# A minibinder against ribosomal protein uL24

The target is large ribosomal subunit protein uL24 from Bacillota: MNIKKNDTVVVLSGKDKGKKGKVLESMPASGKLVIEGINVATCHVKPKKQGEEGGIISREIPIYASKVMLVCPKCGKATRHAVKLADGKKARVCKKCGQEI

The starting binder is an 82-residue helical miniprotein: SELADIIEEQMHRAFAELYFFRERFGPSPEELHARFVVILRRRGRRYMSERELDEMARSFTPQDLVDIVKPRDEAGEFDEYR

A model of the two together, with the target as the first chain:
């Protein structure tokens, strides 16, 4: 999967459309990403001990990588990536500014 | 994984095909979405089930697709698929 941990992405659809976030985790087997501040769900946690009040937590739920577009850290624009071979290794190149991502 | 990479490329190609459809025909947002469904089924049927493809297509609104494929003042974003 081309989008990796620590990349910045922008969401293309849904309630978070237009928001940018940092990728916290990539899940290549499922093609999903966990993105900071994106697809946040609230969960009601049950008390761990008798007599304790439960709580509400928020967590980022994975979304499909196809629902986001990479944001180039150099020019700051949403871009499709180009993969180029340099010395037999893959490099991601911004199609808008031409710099390596 | 290789499968995830293939699906990612097919999605990029689907958006490119949709961009050129919009450029050529000027469809309404609803017509654009209908075309997107057709494109996704054709490009993805070897890699995803019909149910998965339909779920993916429904996760985008017609306006989402308009925003994704509208022209931008940047050279060449979709030109390699022309």
């Amino acid at each position: 999967m081309n989008i990796k941990k620590n990349d910045t992405v922008v969401v293309l659809s849904g309630k978070d459309k237009g928001k940018k976030g940092k990728v916290l985790e990539s899940m290549p087997a499922s093609g999903k990403l966990v993105i900071e501040g994106i697809n946040v769900a609230t969960c009601h946690v049950k008390p761990k001990k008798q007599g304790e009040e439960g709580g509400i937590i928020s967590r980022e739920i994975p979304i499909y990588a196809s629902k986001v577009m990479l944001v180039c850290p150099k020019c700051g624009k949403a871009t499709r990536h180009a993969v180029k071979l340099a010395d037999g290794k893959k490099a991601r190149v911004c199609k808008k500014c031409g710099q390596e991502i | 994984s290789e499968l995830a990479d293939i699906i990612e490329e097919q999605m990029h190609r689907a958006f490119a095909e949709l961009y050129f459809f919009r450029e050529r025909f000027g469809p309404s947002p609803e017509e654009l979405h209908a075309r997107f469904v057709v494109i996704l089924r054709r490009r993805g049927r070897r890699y995803m089930s019909e149910r998965e493809l339909d779920e993916m297509a429904r996760s985008f609104t017609p306006q989402d697709l308009v925003d994704i494929v509208k022209p931008r003042d940047e050279a060449g974003e979709f030109d390699e698929y022309r």

The site is mostly loops. Binder helix 1 meets the target's N-terminal backbone, Ser66 and Arg80. Helix 3 and the loop after it lie against target Tyr64, Lys67 and Ser13. Helix 4 runs past target Leu12, Ser13 and Lys17 toward Lys96, and helix 5 reaches target Arg80, Lys95 and Lys96.

All structures here are predicted, and every verdict on binding is computed from them rather than measured. Each mutant makes one change to the parent sequence, meaning the best design up to that point.

## Helices 1 and 5

We start with His12Glu, and the prediction is that it enhances binding. In helix 1, the histidine rests against target Arg80, whereas the glutamate forms a salt bridge with it. Giving that guanidinium a complementary charge is the likely source of the gain. Elsewhere, binder Glu77 picks up a backbone hydrogen bond to target Lys95, and binder Asp67 loses its packing against target Lys17. Glu12 is carried forward.

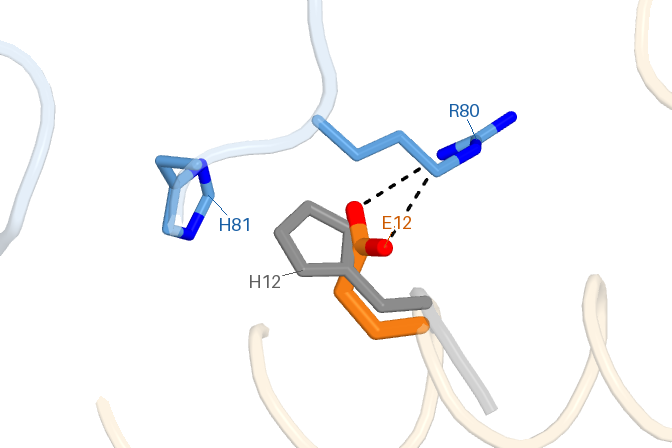
His12Glu beside target Arg80 and His81, with the old side chain in gray, the new one in orange and target residues in blue. In every panel, a dashed line is a polar contact in that particular model; some don't hold up in repeat predictions, and the text doesn't count them.

The Glu80Val mutant is one to drop, since it is predicted to bind worse. Binder Glu80, in helix 5, makes a salt bridge with target Lys95. Valine cannot supply that charge, which may be the problem, but the mutant has no reliable placement on the target from which to read new contacts.

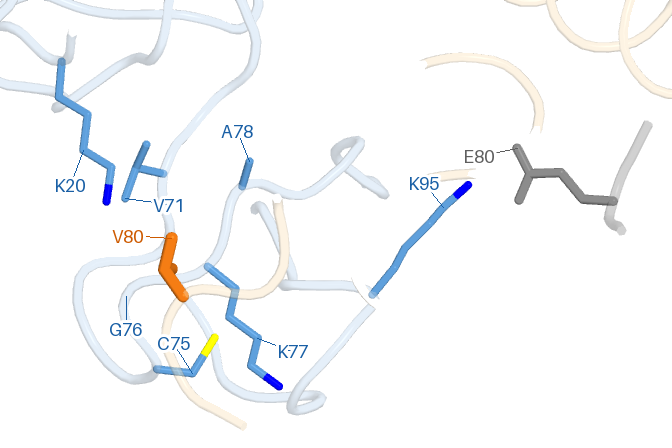
Glu80Val overlaid on the parent's pose, with target residues including Lys77, Ala78 and Lys95.

As far as predicted binding goes, Glu8Gly is detrimental. In the parent, this helix 1 glutamate only grazes target Met1, Asn2 and His81, and glycine keeps no consistent contact. Binder Ser1 also loses its hydrogen bond to the backbone of target Pro28, although binder Ser59 gains packing against target Lys67. Those light contacts may matter, or glycine may loosen the helix. Glu8 stays.

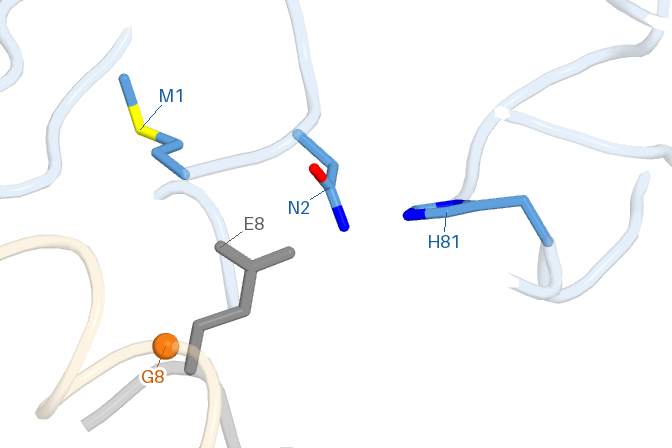
Glu8Gly near target Met1, Asn2 and His81.

## The helix 3 junction and the far end of helix 1

Relative to the parent sequence, Phe60Ser is predicted to make a far poorer binder. Phe60 sits in the loop after helix 3, with its ring against target Ser13 and Lys67. With serine there, the binder finds no convincing position. A lysine offers a long hydrocarbon stem as well as a charge, and the ring probably covers surface that a small polar group cannot.

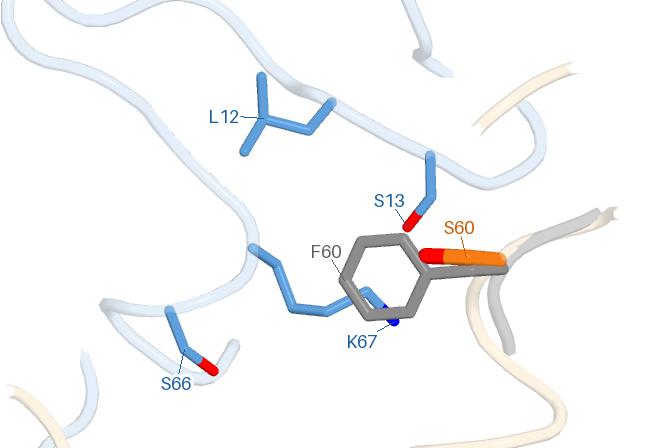
Phe60Ser on the parent's pose, with target Leu12, Ser13, Ser66 and Lys67.

Next is Ser59Asn, where the computed call is sharply reduced binding. Ser59, at the end of helix 3, hydrogen-bonds to target Lys67. Asparagine can make hydrogen bonds too, yet this mutant cannot be placed with confidence. I suspect the longer amide does not fit the geometry that suits a short hydroxyl.

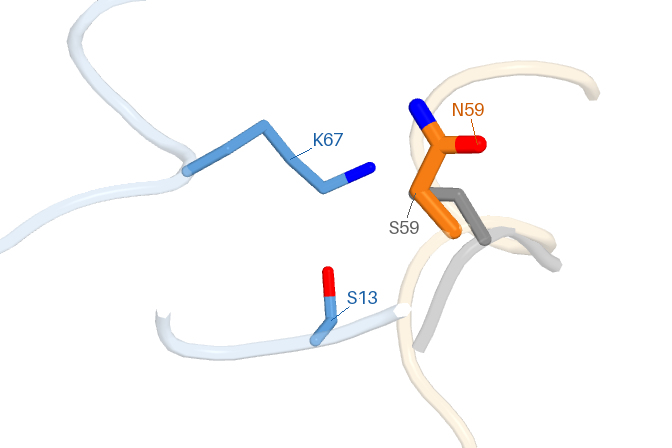
Ser59Asn on the parent's pose, beside target Ser13 and Lys67.

The Phe25Leu mutant brings no real gain or loss in predicted binding. Neither side chain makes a lasting contact with the target from this part of helix 1, so exchanging one hydrophobic residue for another apparently matters little to the interface. The parent sequence keeps Phe25.

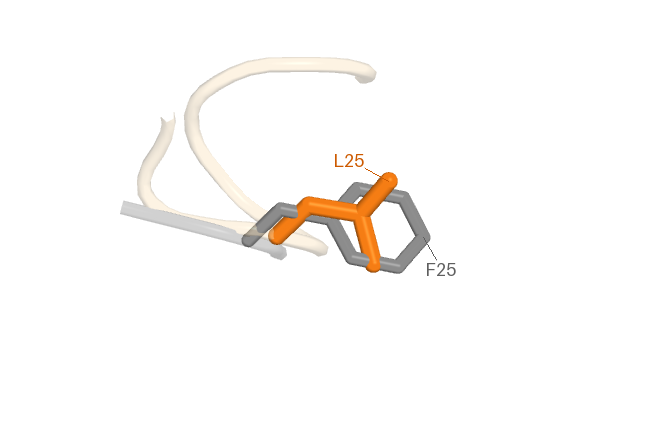
Phe25Leu, with no target residue close enough to draw.

For binding to the target, Phe60Glu is predicted to be severely detrimental. The ring that lies against target Ser13 and Lys67 is gone again, and again no dependable complex emerges. One might expect a carboxylate to pair with the lysine, but serine and glutamate together suggest that this position needs nonpolar bulk. Phe60 stays.

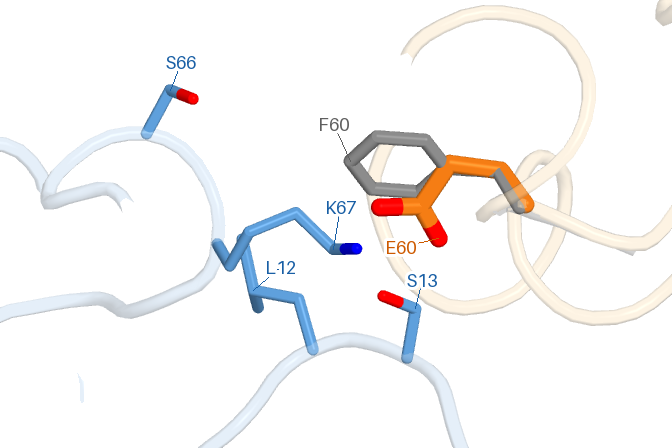
Phe60Glu on the parent's pose, among target Leu12, Ser13, Ser66 and Lys67.

## Polar positions on helices 4 and 5

Compared with the parent sequence, Glu77Lys gives a much weaker binder in the prediction. From helix 5, Glu77 packs and forms a salt bridge with target Arg80, and has a backbone hydrogen bond to target Lys95. The lysine mutant has no well-defined pose. The reversal removes an ion pair and puts a positive charge among basic residues, so repulsion is a reasonable reading.

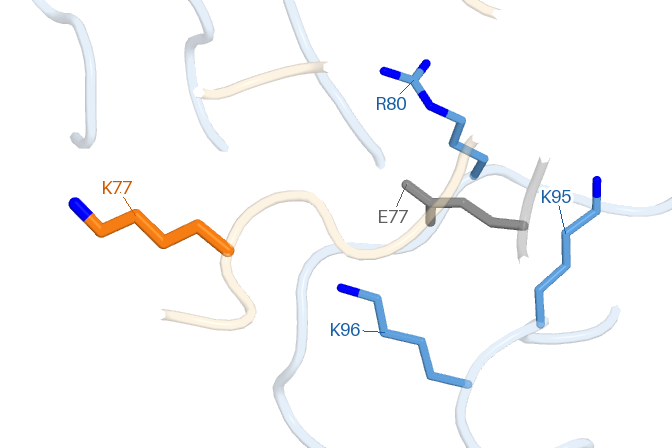
Glu77Lys on the parent's pose, with target Arg80, Lys95 and Lys96.

Turning to Gln63Trp, the predicted effect is reduced binding. Gln63, in helix 4, just brushes target Lys17, and tryptophan finds no stable partner. The binder shifts: its Phe15 replaces its Met11 against target Ser66, and its Ser1 lets go of the target Pro28 backbone. Binder Ser59 now packs against target Tyr64 and trades its hydrogen bond to target Lys67 for a backbone one. These exchanges do not clearly explain the loss.

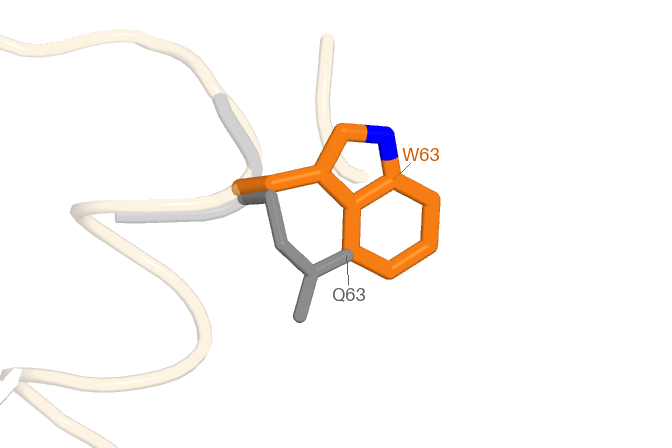
Gln63Trp, with the old binder laid onto the new pose and no target residue near enough to show.

The Gln63Arg mutant is a discard, expected to bind far worse. The glancing contact with target Lys17 gives way to a complex too uncertain to interpret. Arginine may be repelled by that lysine, but neutral tryptophan also loses ground, so size could contribute in both cases. Gln63 is retained.

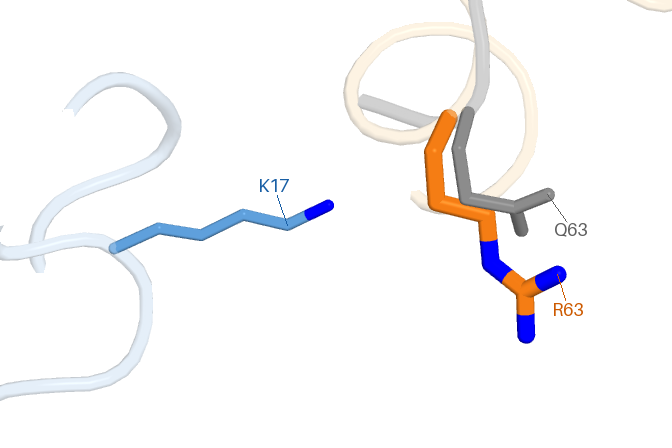
Gln63Arg on the parent's pose, near target Lys17.

As far as modelled binding goes, Asp73Glu is beneficial. Neither acid holds a contact with the target from this helix 4 position, but the binder shifts. Its Phe15 takes over from Met11 on target Ser66, its Ser1 releases target Pro28, and its Ser59 gains target Tyr64 while switching to a backbone hydrogen bond with target Lys67. Gln63Trp makes the same exchanges and fares worse, so they cannot alone explain the gain. Glutamate's greater helix propensity is one possibility. Glu73 joins Glu12 in the parent sequence.

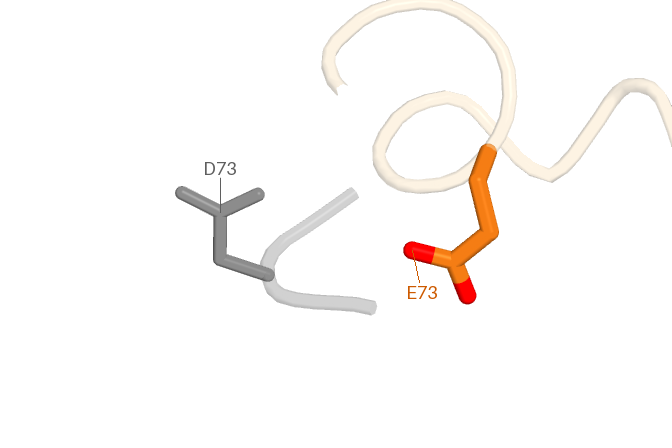
Asp73Glu, with the old binder laid onto the new pose and no target residue within drawing range.

## The start of helix 1 and the contact face of helix 4

Against the updated parent sequence, Glu8Lys makes a poorer predicted binder. Glu8 now packs against target Asn2 and hydrogen-bonds to its backbone. Lysine instead bonds to the backbones of target Ala65 and Val68 and leans on Ala65. Meanwhile binder Arg72 comes off target Met69, and binder Glu80 loses a salt bridge with target Arg80. The new bonds apparently do not repay those losses.

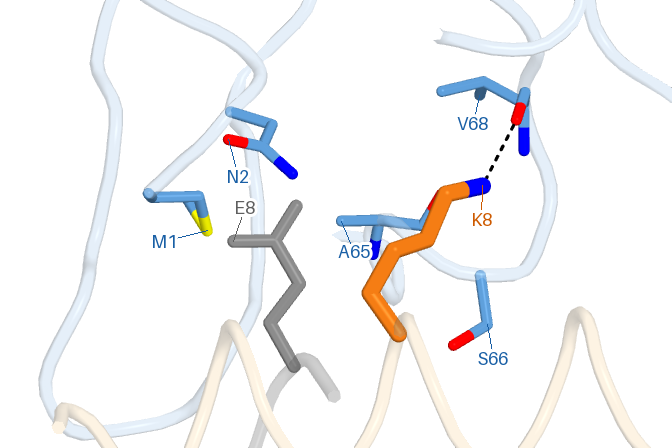
Glu8Lys with target Met1, Asn2, Ala65, Ser66 and Val68.

For Ile68Tyr, the prediction is a steep fall in binding. Ile68, in helix 4, nestles against target Leu12 and Lys67, while the tyrosine mutant never settles into a trustworthy pose. A long ring tipped with a hydroxyl is probably too much for a space that suits a compact aliphatic side chain.

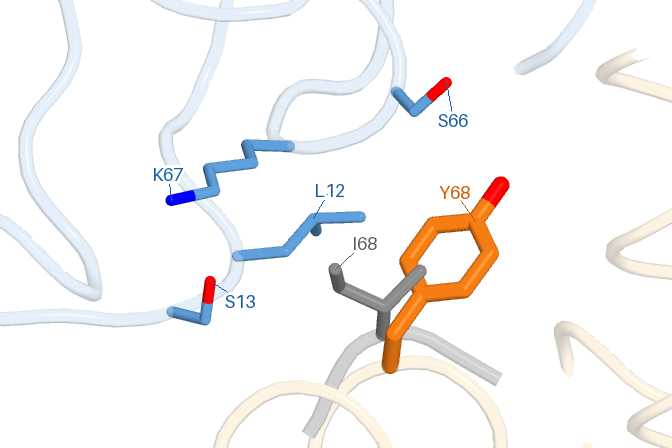
Ile68Tyr on the parent's pose, among target Leu12, Ser13, Ser66 and Lys67.

The Asp67Ala mutant is one to leave behind, with much worse computed binding. Binder Asp67, in helix 4, touches target Ser13 and forms a salt bridge with target Lys17. With alanine, the binder's placement is uncertain. Since alanine is comfortable in helices, the missing carboxylate is a likelier cause than damage to the fold.

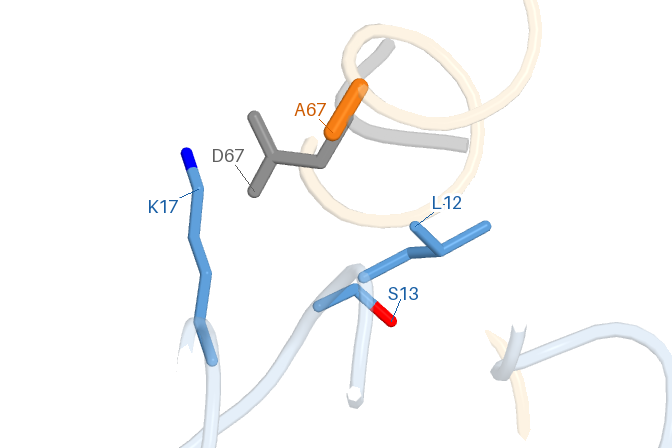
Asp67Ala on the parent's pose, beside target Leu12, Ser13 and Lys17.

In terms of predicted binding, Ala4Met is essentially neutral. Near the start of helix 1, alanine touches target Pro28. Methionine keeps that contact and reaches target Met1 and Gly31, while binder Ile68 adds packing against target Ser13. The extra contact brings no clear benefit, perhaps because ordering a flexible side chain offsets it. Ala4 stays.

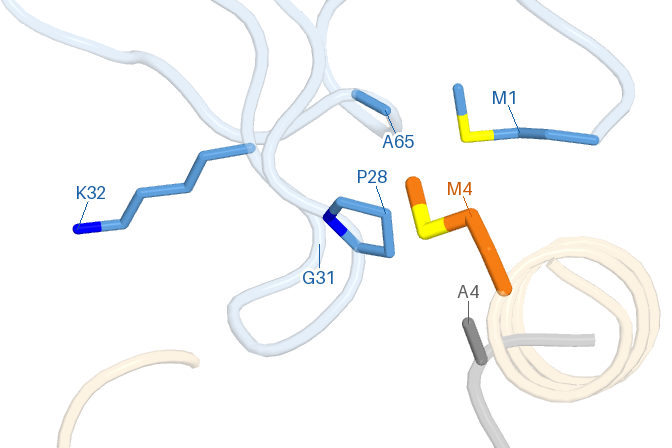
Ala4Met with target Met1, Pro28, Gly31, Lys32 and Ala65.

Relative to the parent sequence, Arg72Tyr is expected to give a far poorer binder. From helix 4, Arg72 lies against target Leu12 and Met69 and hydrogen-bonds to the backbone of target Ser66. The tyrosine mutant yields no credible arrangement. A rigid ring presumably cannot reproduce arginine's combination of a flexible stem and a hydrogen-bonding tip.

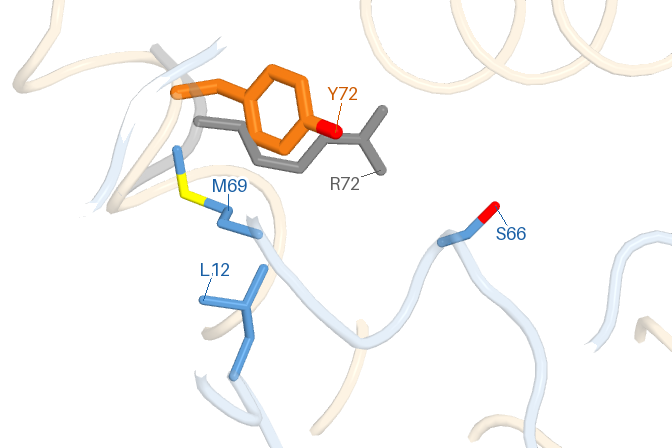
Arg72Tyr on the parent's pose, with target Leu12, Ser66 and Met69.

With Asp67Ser, the computed call is greatly reduced binding. Serine preserves the packing against target Ser13 but loses the salt bridge to target Lys17. Taken with the alanine mutant, this suggests that the charge is what counts, and that being small and polar is not enough.

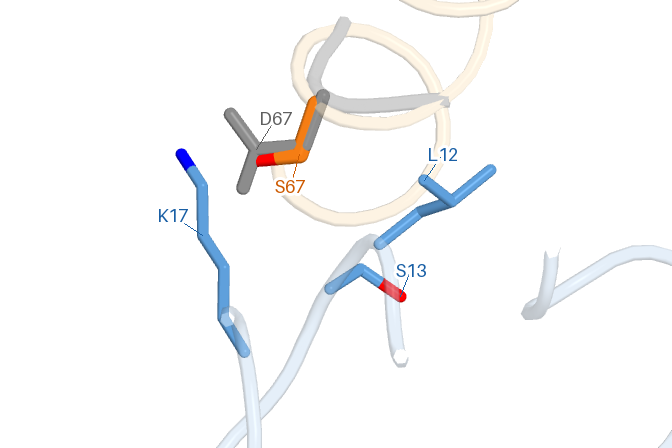
Asp67Ser beside target Leu12, Ser13 and Lys17.

The Arg72Ile mutant is set aside, as it is predicted to bind worse. Isoleucine gives up target Leu12, Met69 and the Ser66 backbone, and only skims target Lys96. The binder moves, its Phe15 leaving target Ser66 and its Ser59 losing target Tyr64 and the backbone bond to Lys67. In return, binder Ser1, Met11 and Met48 engage target Pro28, Ser66 and Tyr64, respectively. Hydrophobicity alone seems no substitute for arginine's reach and hydrogen bonding.

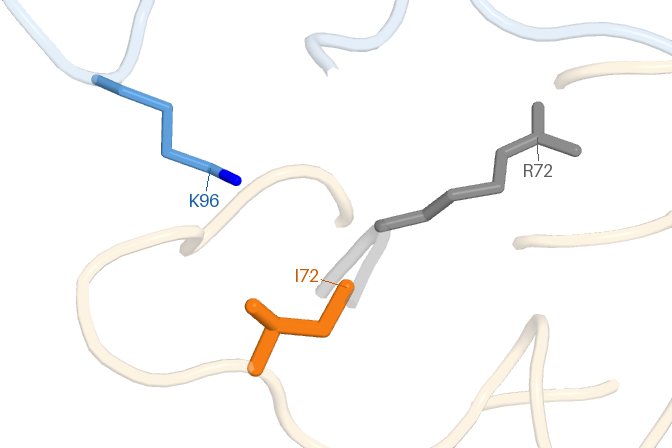
Arg72Ile near target Lys96, with the old binder laid onto the new pose.

As far as binding the target goes, Pro71Ala is predicted to be beneficial. Both residues sit against target Leu12. Nearby, binder Ala75 gains packing on target Met69, while binder Arg72 loses its contact with Leu12. Proline lacks the amide hydrogen a regular helix uses, so alanine may let helix 4 lie more comfortably along the target. The change is kept.

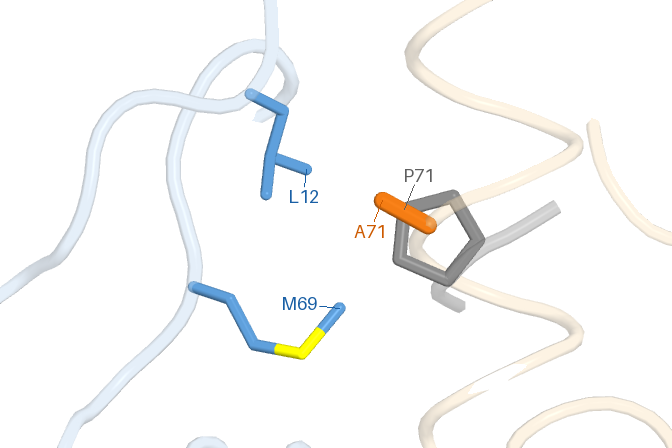
Pro71Ala beside target Leu12 and Met69.

## The interface as a whole

The best design combines His12Glu, Pro71Ala and Asp73Glu. Its interface is modelled with confidence, and it is predicted to bind far better than the starting design.

Its sequence is: SELADIIEEQMERAFAELYFFRERFGPSPEELHARFVVILRRRGRRYMSERELDEMARSFTPQDLVDIVKAREEAGEFDEYR

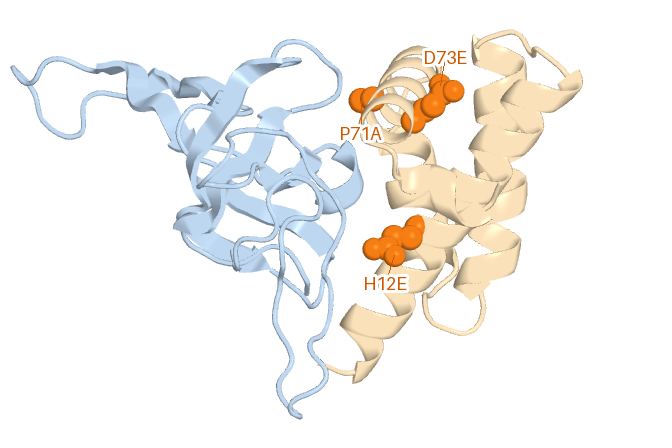
The final complex, with the target in pale blue, the binder in pale orange and side chains that differ from the start as orange spheres.

The predictions favor acidic side chains facing this target's basic ones: binder Glu12 and Glu77 at target Arg80, and binder Asp67 at target Lys17. Binder Asp64 also pairs with target Lys67, though no mutant tests it. Glutamate is preferred at binder position 8, against the backbone of target Asn2, and over valine at binder position 80, although the final model shows no steady contact there.

Around target Leu12, Ser13, Tyr64, Ser66 and Lys67, the preference is for particular shapes on the binder: a small hydroxyl at 59, an aromatic ring at 60, a compact aliphatic group at 68, and an arginine at 72 that reaches the target backbone. Helix-friendly Ala71 and Glu73 are favored too, though neither adds a contact of its own.

The predictions argue against lysine at binder positions 8 and 77, bulky replacements at 63, larger side chains at 59 and 68, and removal of the Phe60 ring or the Asp67 charge. Extra contact alone, as with methionine at binder position 4, brings no predicted gain.